Side-chain chemistry at a nanobody interface with a DUF5678 protein

A protein surface that mixes hydrocarbon with charge poses a double problem: a binder must shield the oily groups from water without leaving the polar ones buried and unpaired. The site considered here, on a DUF5678 domain-containing protein from an unclassified Leptolyngbya, presents such a mixture across helices, loops and part of a strand.

The target sequence is: MSVSQERLNYPSAEVLAYMEQQAEEFEKMRSQLVKTHLGQYVWFESGQVLDADKDFEALAIRVCQEDENRPLFIKKVLLQDPHLIVRTPFR

The starting nanobody is: QVQLQESGGGLVQPGGSLRLSCAASGDNVDFLLSGWYRQSPGKQRELVATITASGHIYHVYSVKGRFTISRENAKNAWYLQMNSLKPEDTGVYYCHALTEYLYLSWGQGTQVTVSS

Structure prediction before any mutation:
């Protein structure tokens, strides 16, 4: 393995599947989430809002206190997602 | 996944300085947040300082003016310069990061001991 290739890693298949599942569950609940969290970022898992904040960095700082290495699904609650290119694979 | 490794910990006298480094390996990703937490015996792990991709810095009041966080994007590395160290700064220091793919990672910790 060359030095330039030692970092050739994308999120594992398991992490990507987690994100896709959370995205699907989020979409099923969007109409309810808009009623309570419109304009907020939510830390969402399996149908539940674990924490929320209008300020992404404030939310991220709190969520980063988790002890374990793990994926986190965080998404801003909007009526519809923007069609801009998003840096993350789970818009 | 991303692996984080701390270095630079050790024993230092009060008033001294240490520089902690965090090196990231594994995934080829950018970080939304990079930072440092610490844990003293019998206490909860607490935020020391973080720096965002946009350059915003957050830090606990007790280290303000004494500790400086910085990051080196080209090396996927970040640092904590600790000056004017006090015995109450003693603890295990953990680097942490939130990747652009929203994956949270922690290092294994490095011991900092401030003692005469």
């Amino acid at each position: 393995m060359s030095v330039s290739q030692e970092r050739l890693n994308y999120p594992s298949a398991e992490v990507l599947a987690y994100m896709e599942q959370q995205a699907e569950e989020f979409e099923k609940m969007r109409s309810q989430l808009v009623k309570t969290h419109l304009g907020q970022y939510v830390w969402f898992e399996s149908g539940q809002v674990l924490d929320a904040d209008k300020d992404f960095e404030a939310l991220a700082i709190r969520v980063c206190q988790e002890d374990e290495n793990r994926p986190l699904f965080i998404k801003k609650v909007l009526l519809q997602d923007p069609h801009l290119i998003v840096r993350t694979p789970f818009r | 996944q991303v692996q984080l490794q701390e270095s630079g910990g050790g024993l230092v006298q009060p008033g001294g300085s240490l520089r902690l480094s965090c090196a990231a390996s594994g995934d080829n990703v950018d970080f939304l947040l990079s930072g440092w937490y610490r844990q003293s015996p019998g206490k909860q792990r607490e935020l020391v300082a973080t720096i965002t991709a946009s350059g915003h810095i957050y830090h606990v009041y007790s280290v303000k003016g004494r500790f400086t966080i910085s990051r080196e994007n080209a090396k996927n590395a970040w640092y904590l310069q600790m000056n004017s160290l006090k015995p109450e700064d003693t603890g295990v220091y953990y680097c942490h990061a939130l990747t652009e793919y929203l994956y949270l990672s922690w290092g294994q910790g490095t011991q900092v001991t401030v003692s005469s």

Residues are numbered sequentially along each chain, without an antibody numbering scheme. All structures and effects on binding are computed rather than measured, and may be mistaken. Each variant is compared with its parent, the best design up to that point.

The first edit, L98Q, puts a polar amide in place of a leucine in the binder's CDR3. The starting design has no reliable placement on the target, so the leucine's partners are unknown. Predicted binding is essentially unchanged, and the parent stays. The variant is just as poorly placed, leaving no contacts to interpret.

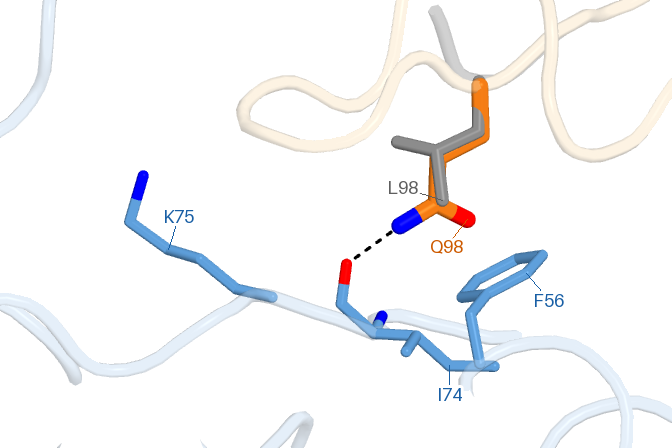
L98Q, with the old binder laid onto the new pose, shows the old side chain in gray, the new in orange, and target Phe56, Ile74 and Lys75 in blue. The close-ups each come from a single predicted structure, whose polar contacts are dashed; the text follows the consensus of the predictions, so the two can differ.

L98P replaces the same leucine, still without assignable partners, with proline. This edit is expected to hurt and is dropped. No dependable pose emerges, though proline's constrained backbone and missing amide hydrogen may disturb the base of CDR3.

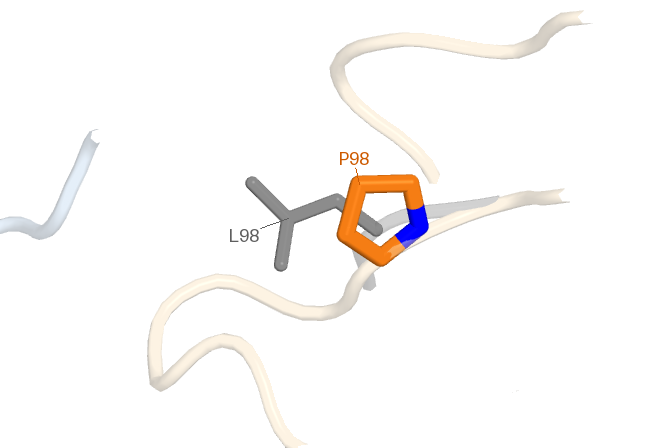
L98P is shown with the old binder laid onto the new pose and no target residue near enough to draw.

D30K reverses a charge in CDR1, where the aspartate likewise has no defined contacts. The result is a large predicted gain, and this variant becomes the parent. The complex now has an interpretable pose, yet Lys30 holds no steady contact with the target. Direct contacts therefore cannot explain the gain, which may reflect longer-range attraction to an acidic target.

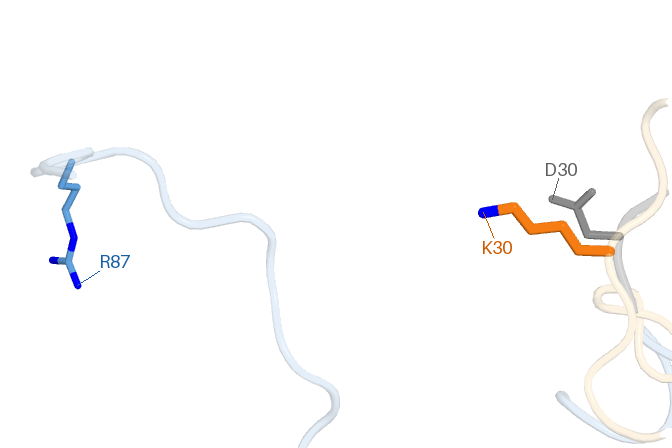
D30K is shown with target Arg87.

H96G removes a CDR3 side chain that only grazes target Cys64. A large predicted loss follows, so histidine stays. Glycine makes no lasting contact and the pose shifts, separating binder Thr50 from target Ile61 and binder Trp106 from target Glu68. The histidine probably supports the binder's shape in a way that flexible glycine cannot.

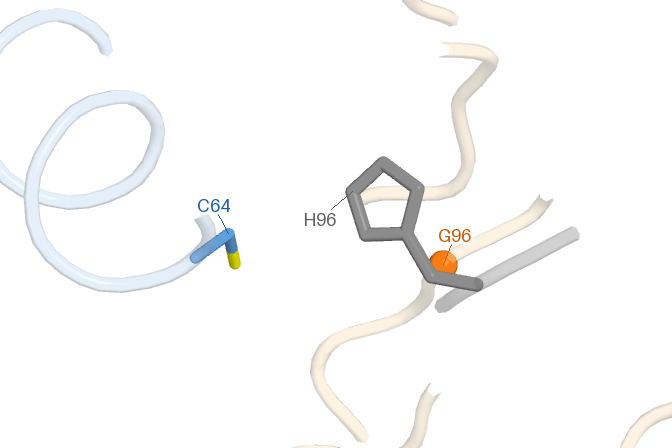
H96G is shown with target Cys64.

L104I alters a CDR3 leucine that rests against target Cys64, Glu66 and Leu72 and shares a backbone hydrogen bond with Arg70. The edit is expected to hurt and is set aside. Isoleucine keeps these interactions except that with Glu66, while binder Tyr37 loses target Gln65. Branching nearer the backbone apparently fits this space less well.

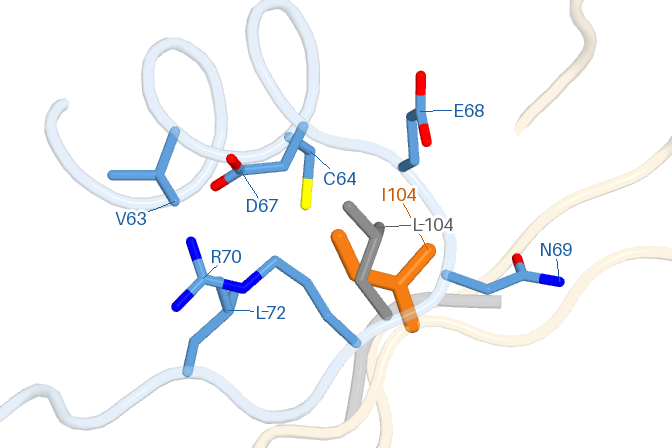
L104I appears among target residues including Cys64, Arg70 and Leu72.

Y101F takes the hydroxyl from a CDR3 tyrosine lying against target Tyr10 and Pro11. The prediction scarcely moves, and the parent is retained. Phenylalanine touches the same residues, suggesting that the hydroxyl contributes little.

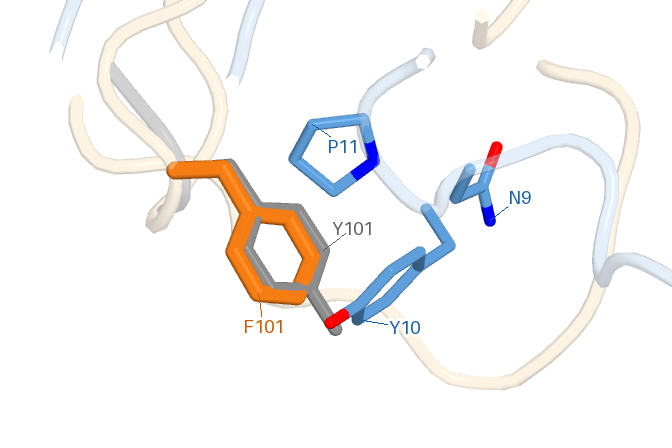
Y101F is shown with target Asn9, Tyr10 and Pro11.

V29N introduces an amide where a CDR1 valine meets target Asn9. It is expected neither to help nor to hurt, and is not adopted. Asparagine keeps the contact and adds a hydrogen bond to Asn9, which perhaps only repays the cost of taking both amides out of water.

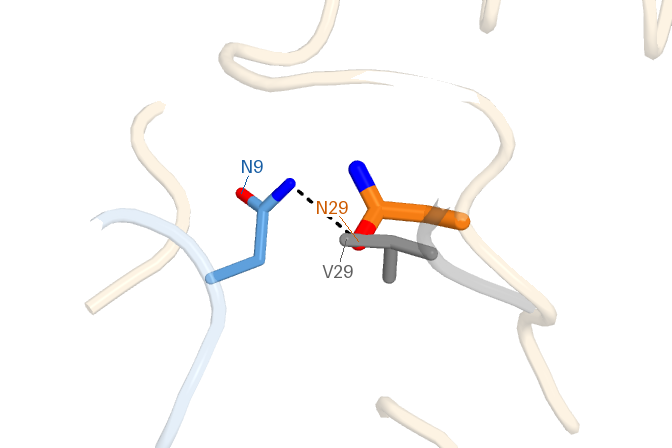
V29N is shown with target Asn9.

N28V makes the reverse exchange next door, at an asparagine that brushes target Glu6. The predicted loss is large, and the edit is discarded. Valine finds no steady partner. So faint a contact hardly accounts for the result, and asparagine may instead permit a CDR1 conformation that valine resists.

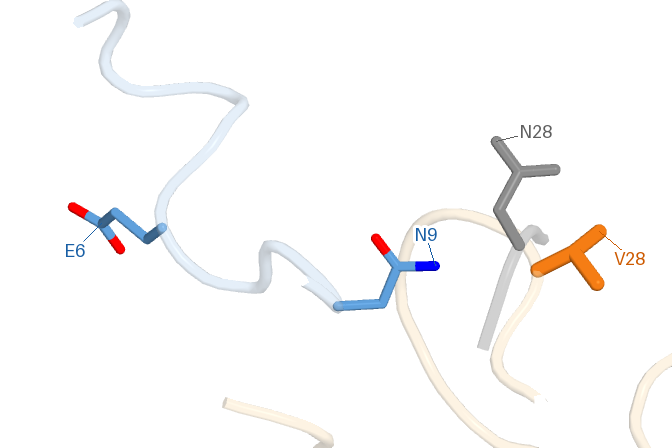
N28V appears with target Glu6 and Asn9.

Y103W enlarges a CDR3 ring that contacts target Val15, Asn69, Arg70 and Pro71. This brings a predicted loss, so tyrosine remains. Tryptophan has the same neighbours, but binder Ser54 loses its backbone hydrogen bond to target Glu57, and binder Leu102 leaves target Ile74. Accommodating the larger ring seems to disturb the fit elsewhere.

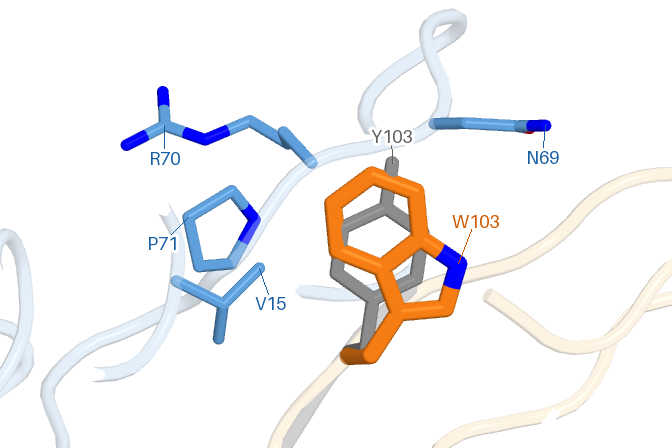
Y103W is shown with target Val15, Asn69, Arg70 and Pro71.

L102I changes a CDR3 leucine that sits against target Met19 and Ile74 and pairs its backbone with that of Leu72. The edit is expected to hurt badly and is rejected. The variant can no longer be placed reliably on the target. Plausibly, a branch so close to the main chain prevents side-chain packing and backbone pairing from being satisfied together.

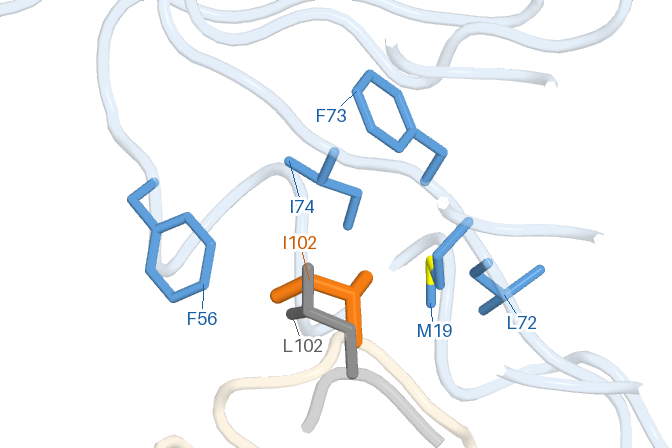
L102I appears with target Met19, Phe56, Leu72, Phe73 and Ile74.

L102F puts an aromatic ring at that same position, beside target Met19 and Ile74. It gives a predicted loss, though a smaller one than isoleucine, and leucine is kept. Phenylalanine preserves the backbone bond and the Ile74 contact but trades Met19 for target Phe56, while the backbone of binder Ser54 loses its bond to target Glu57. Both substitutions suggest that shape matters here beyond hydrophobicity alone.

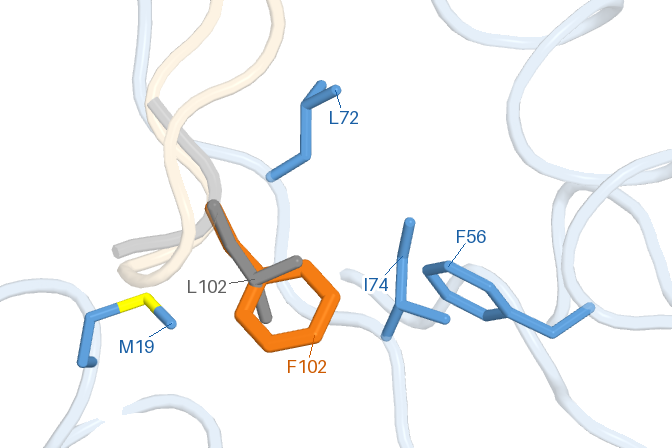
L102F is shown with target Met19, Phe56, Leu72 and Ile74.

L33F enlarges a CDR1 leucine that lies along a target helix at Ala60, Ile61 and Cys64. A large predicted loss leaves the parent in place. The ring touches target Glu57, Ala60 and Ile61, abandoning Cys64, and the hydrogen bonds from binder Thr52 and Ser54 to Glu57 disappear. It likely crowds the carboxylate away from its polar partners.

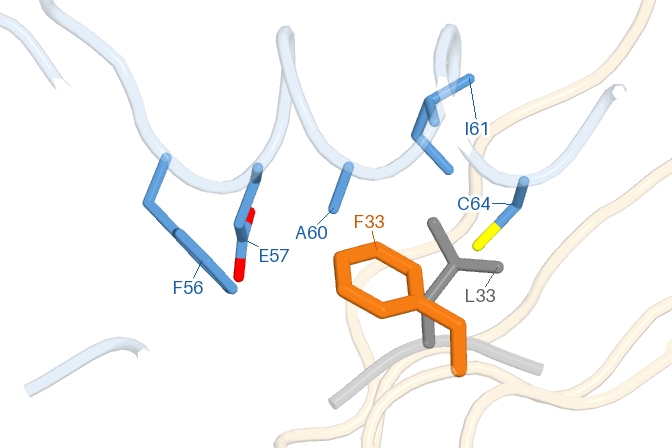
L33F appears with target Phe56, Glu57, Ala60, Ile61 and Cys64.

Y101V removes the binder ring that covers target Tyr10 and Pro11. No clear change in binding is predicted, and tyrosine stays. Valine only skims target Met19, while binder His56 gains a hydrogen bond to target Glu57. Either the ring is dispensable or the new bond offsets its absence.

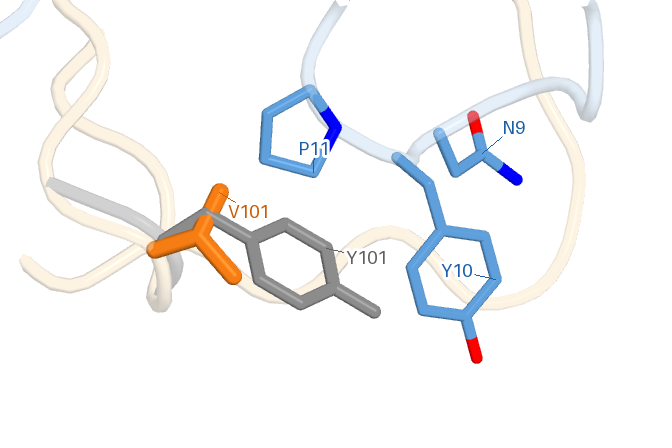
Y101V is shown with target Asn9, Tyr10 and Pro11.

L98K introduces a charge at binder Leu98, which in the present parent contacts target Cys64. It is expected to hurt greatly and is not retained. The pose becomes uncertain, probably because lysine's charge is costly to bury. The earlier tolerance of glutamine need not conflict with this, since that parent had no settled interface to lose.

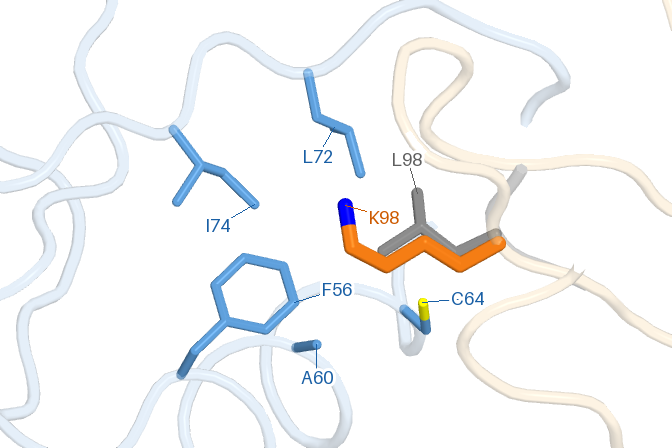
L98K, laid onto the earlier design's pose, appears with target Phe56, Ala60, Cys64, Leu72 and Ile74.

H56V shortens a CDR2 side chain in glancing contact with target Glu57. The outcome is a large predicted loss, and the parent stands. Valine still grazes Glu57, but the backbone of binder Ser54 no longer bonds to it. A short, branched residue may support this loop less well than a flat ring.

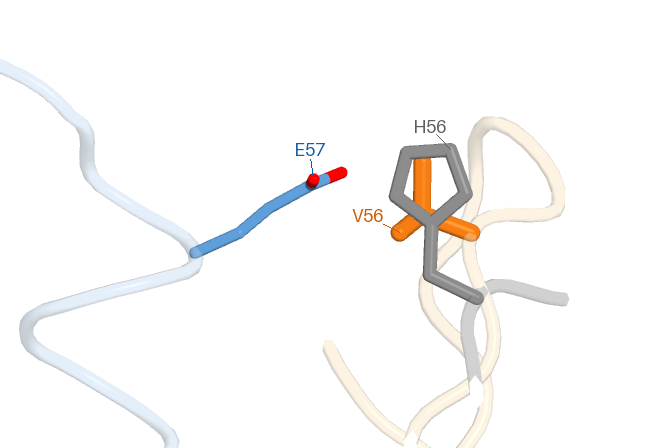
H56V is shown with target Glu57.

H56Y exchanges the same histidine, at the edge of target Glu57, for tyrosine. The edit is expected to help and joins D30K in the new parent. Binder Tyr56 lies against target Ile61. Its longer ring seems to reach hydrophobic surface that neither histidine nor valine covers.

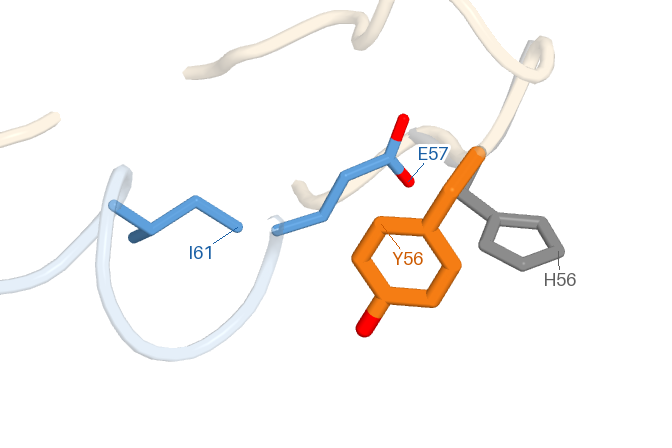
H56Y is shown with target Glu57 and Ile61.

L32Y places tyrosine where a CDR1 leucine meets target Phe56. This produces a large predicted loss and is dropped. The Phe56 contact survives, binder Leu102 now reaches that ring too, and binder Gln1 gains a backbone bond with target Tyr10. However, binder Tyr37 loses target Gln65, and binder Thr50 and Tyr56 both lose target Ile61. The added bulk may tilt the binder away from the helix.

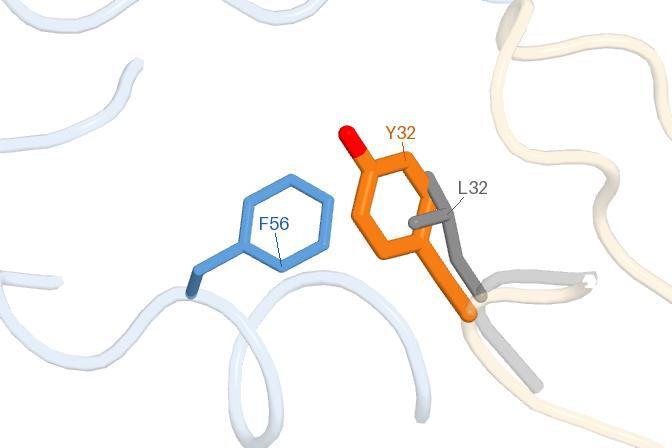
L32Y is shown with target Phe56.

The best design overall is D30K/H56Y, a large predicted gain over the start, with an interface modelled at moderate confidence.

Its sequence is: QVQLQESGGGLVQPGGSLRLSCAASGDNVKFLLSGWYRQSPGKQRELVATITASGYIYHVYSVKGRFTISRENAKNAWYLQMNSLKPEDTGVYYCHALTEYLYLSWGQGTQVTVSS

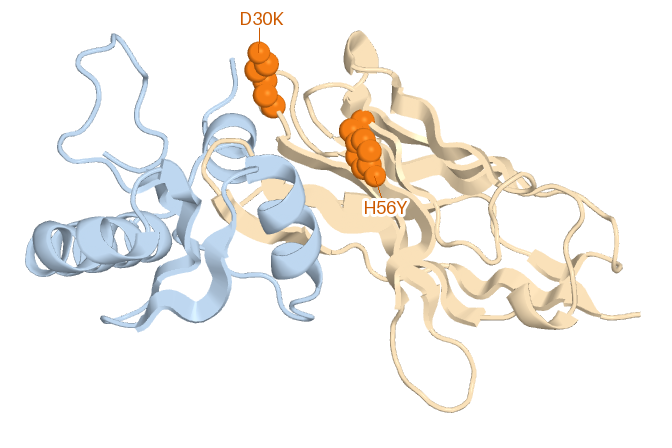
The final complex shows the target in pale blue and the binder in pale orange, with the D30K/H56Y side chains as orange spheres.

The predictions favor a binder whose CDR3 pairs its backbone with target Arg70 and Leu72. Leucine suits binder positions 102 and 104, the former against target Met19, Ile74 and Phe90 and the latter against Cys64, Glu66 and Leu72, with tyrosine between them. On the target helix, the preferred arrangement has binder Leu32, Leu33 and Leu98 covering the patch from Phe56 to Cys64, binder Tyr56 reaching Ile61, and the small hydroxyl residues Thr52 and Ser54 of CDR2 bonding to Glu57. The binder's amino terminus, Tyr37 and Trp106 add framework contacts, though no variant edits them.

Beyond the close contacts, the predictions favor lysine over aspartate at binder position 30 and the retention of Asn28 and His96, whereas positions 29 and 101 tolerate the substitutions tried. They argue against larger rings at 32, 33, 102 and 103, branching near the backbone at 28, 56, 102 and 104, and lysine or proline at 98.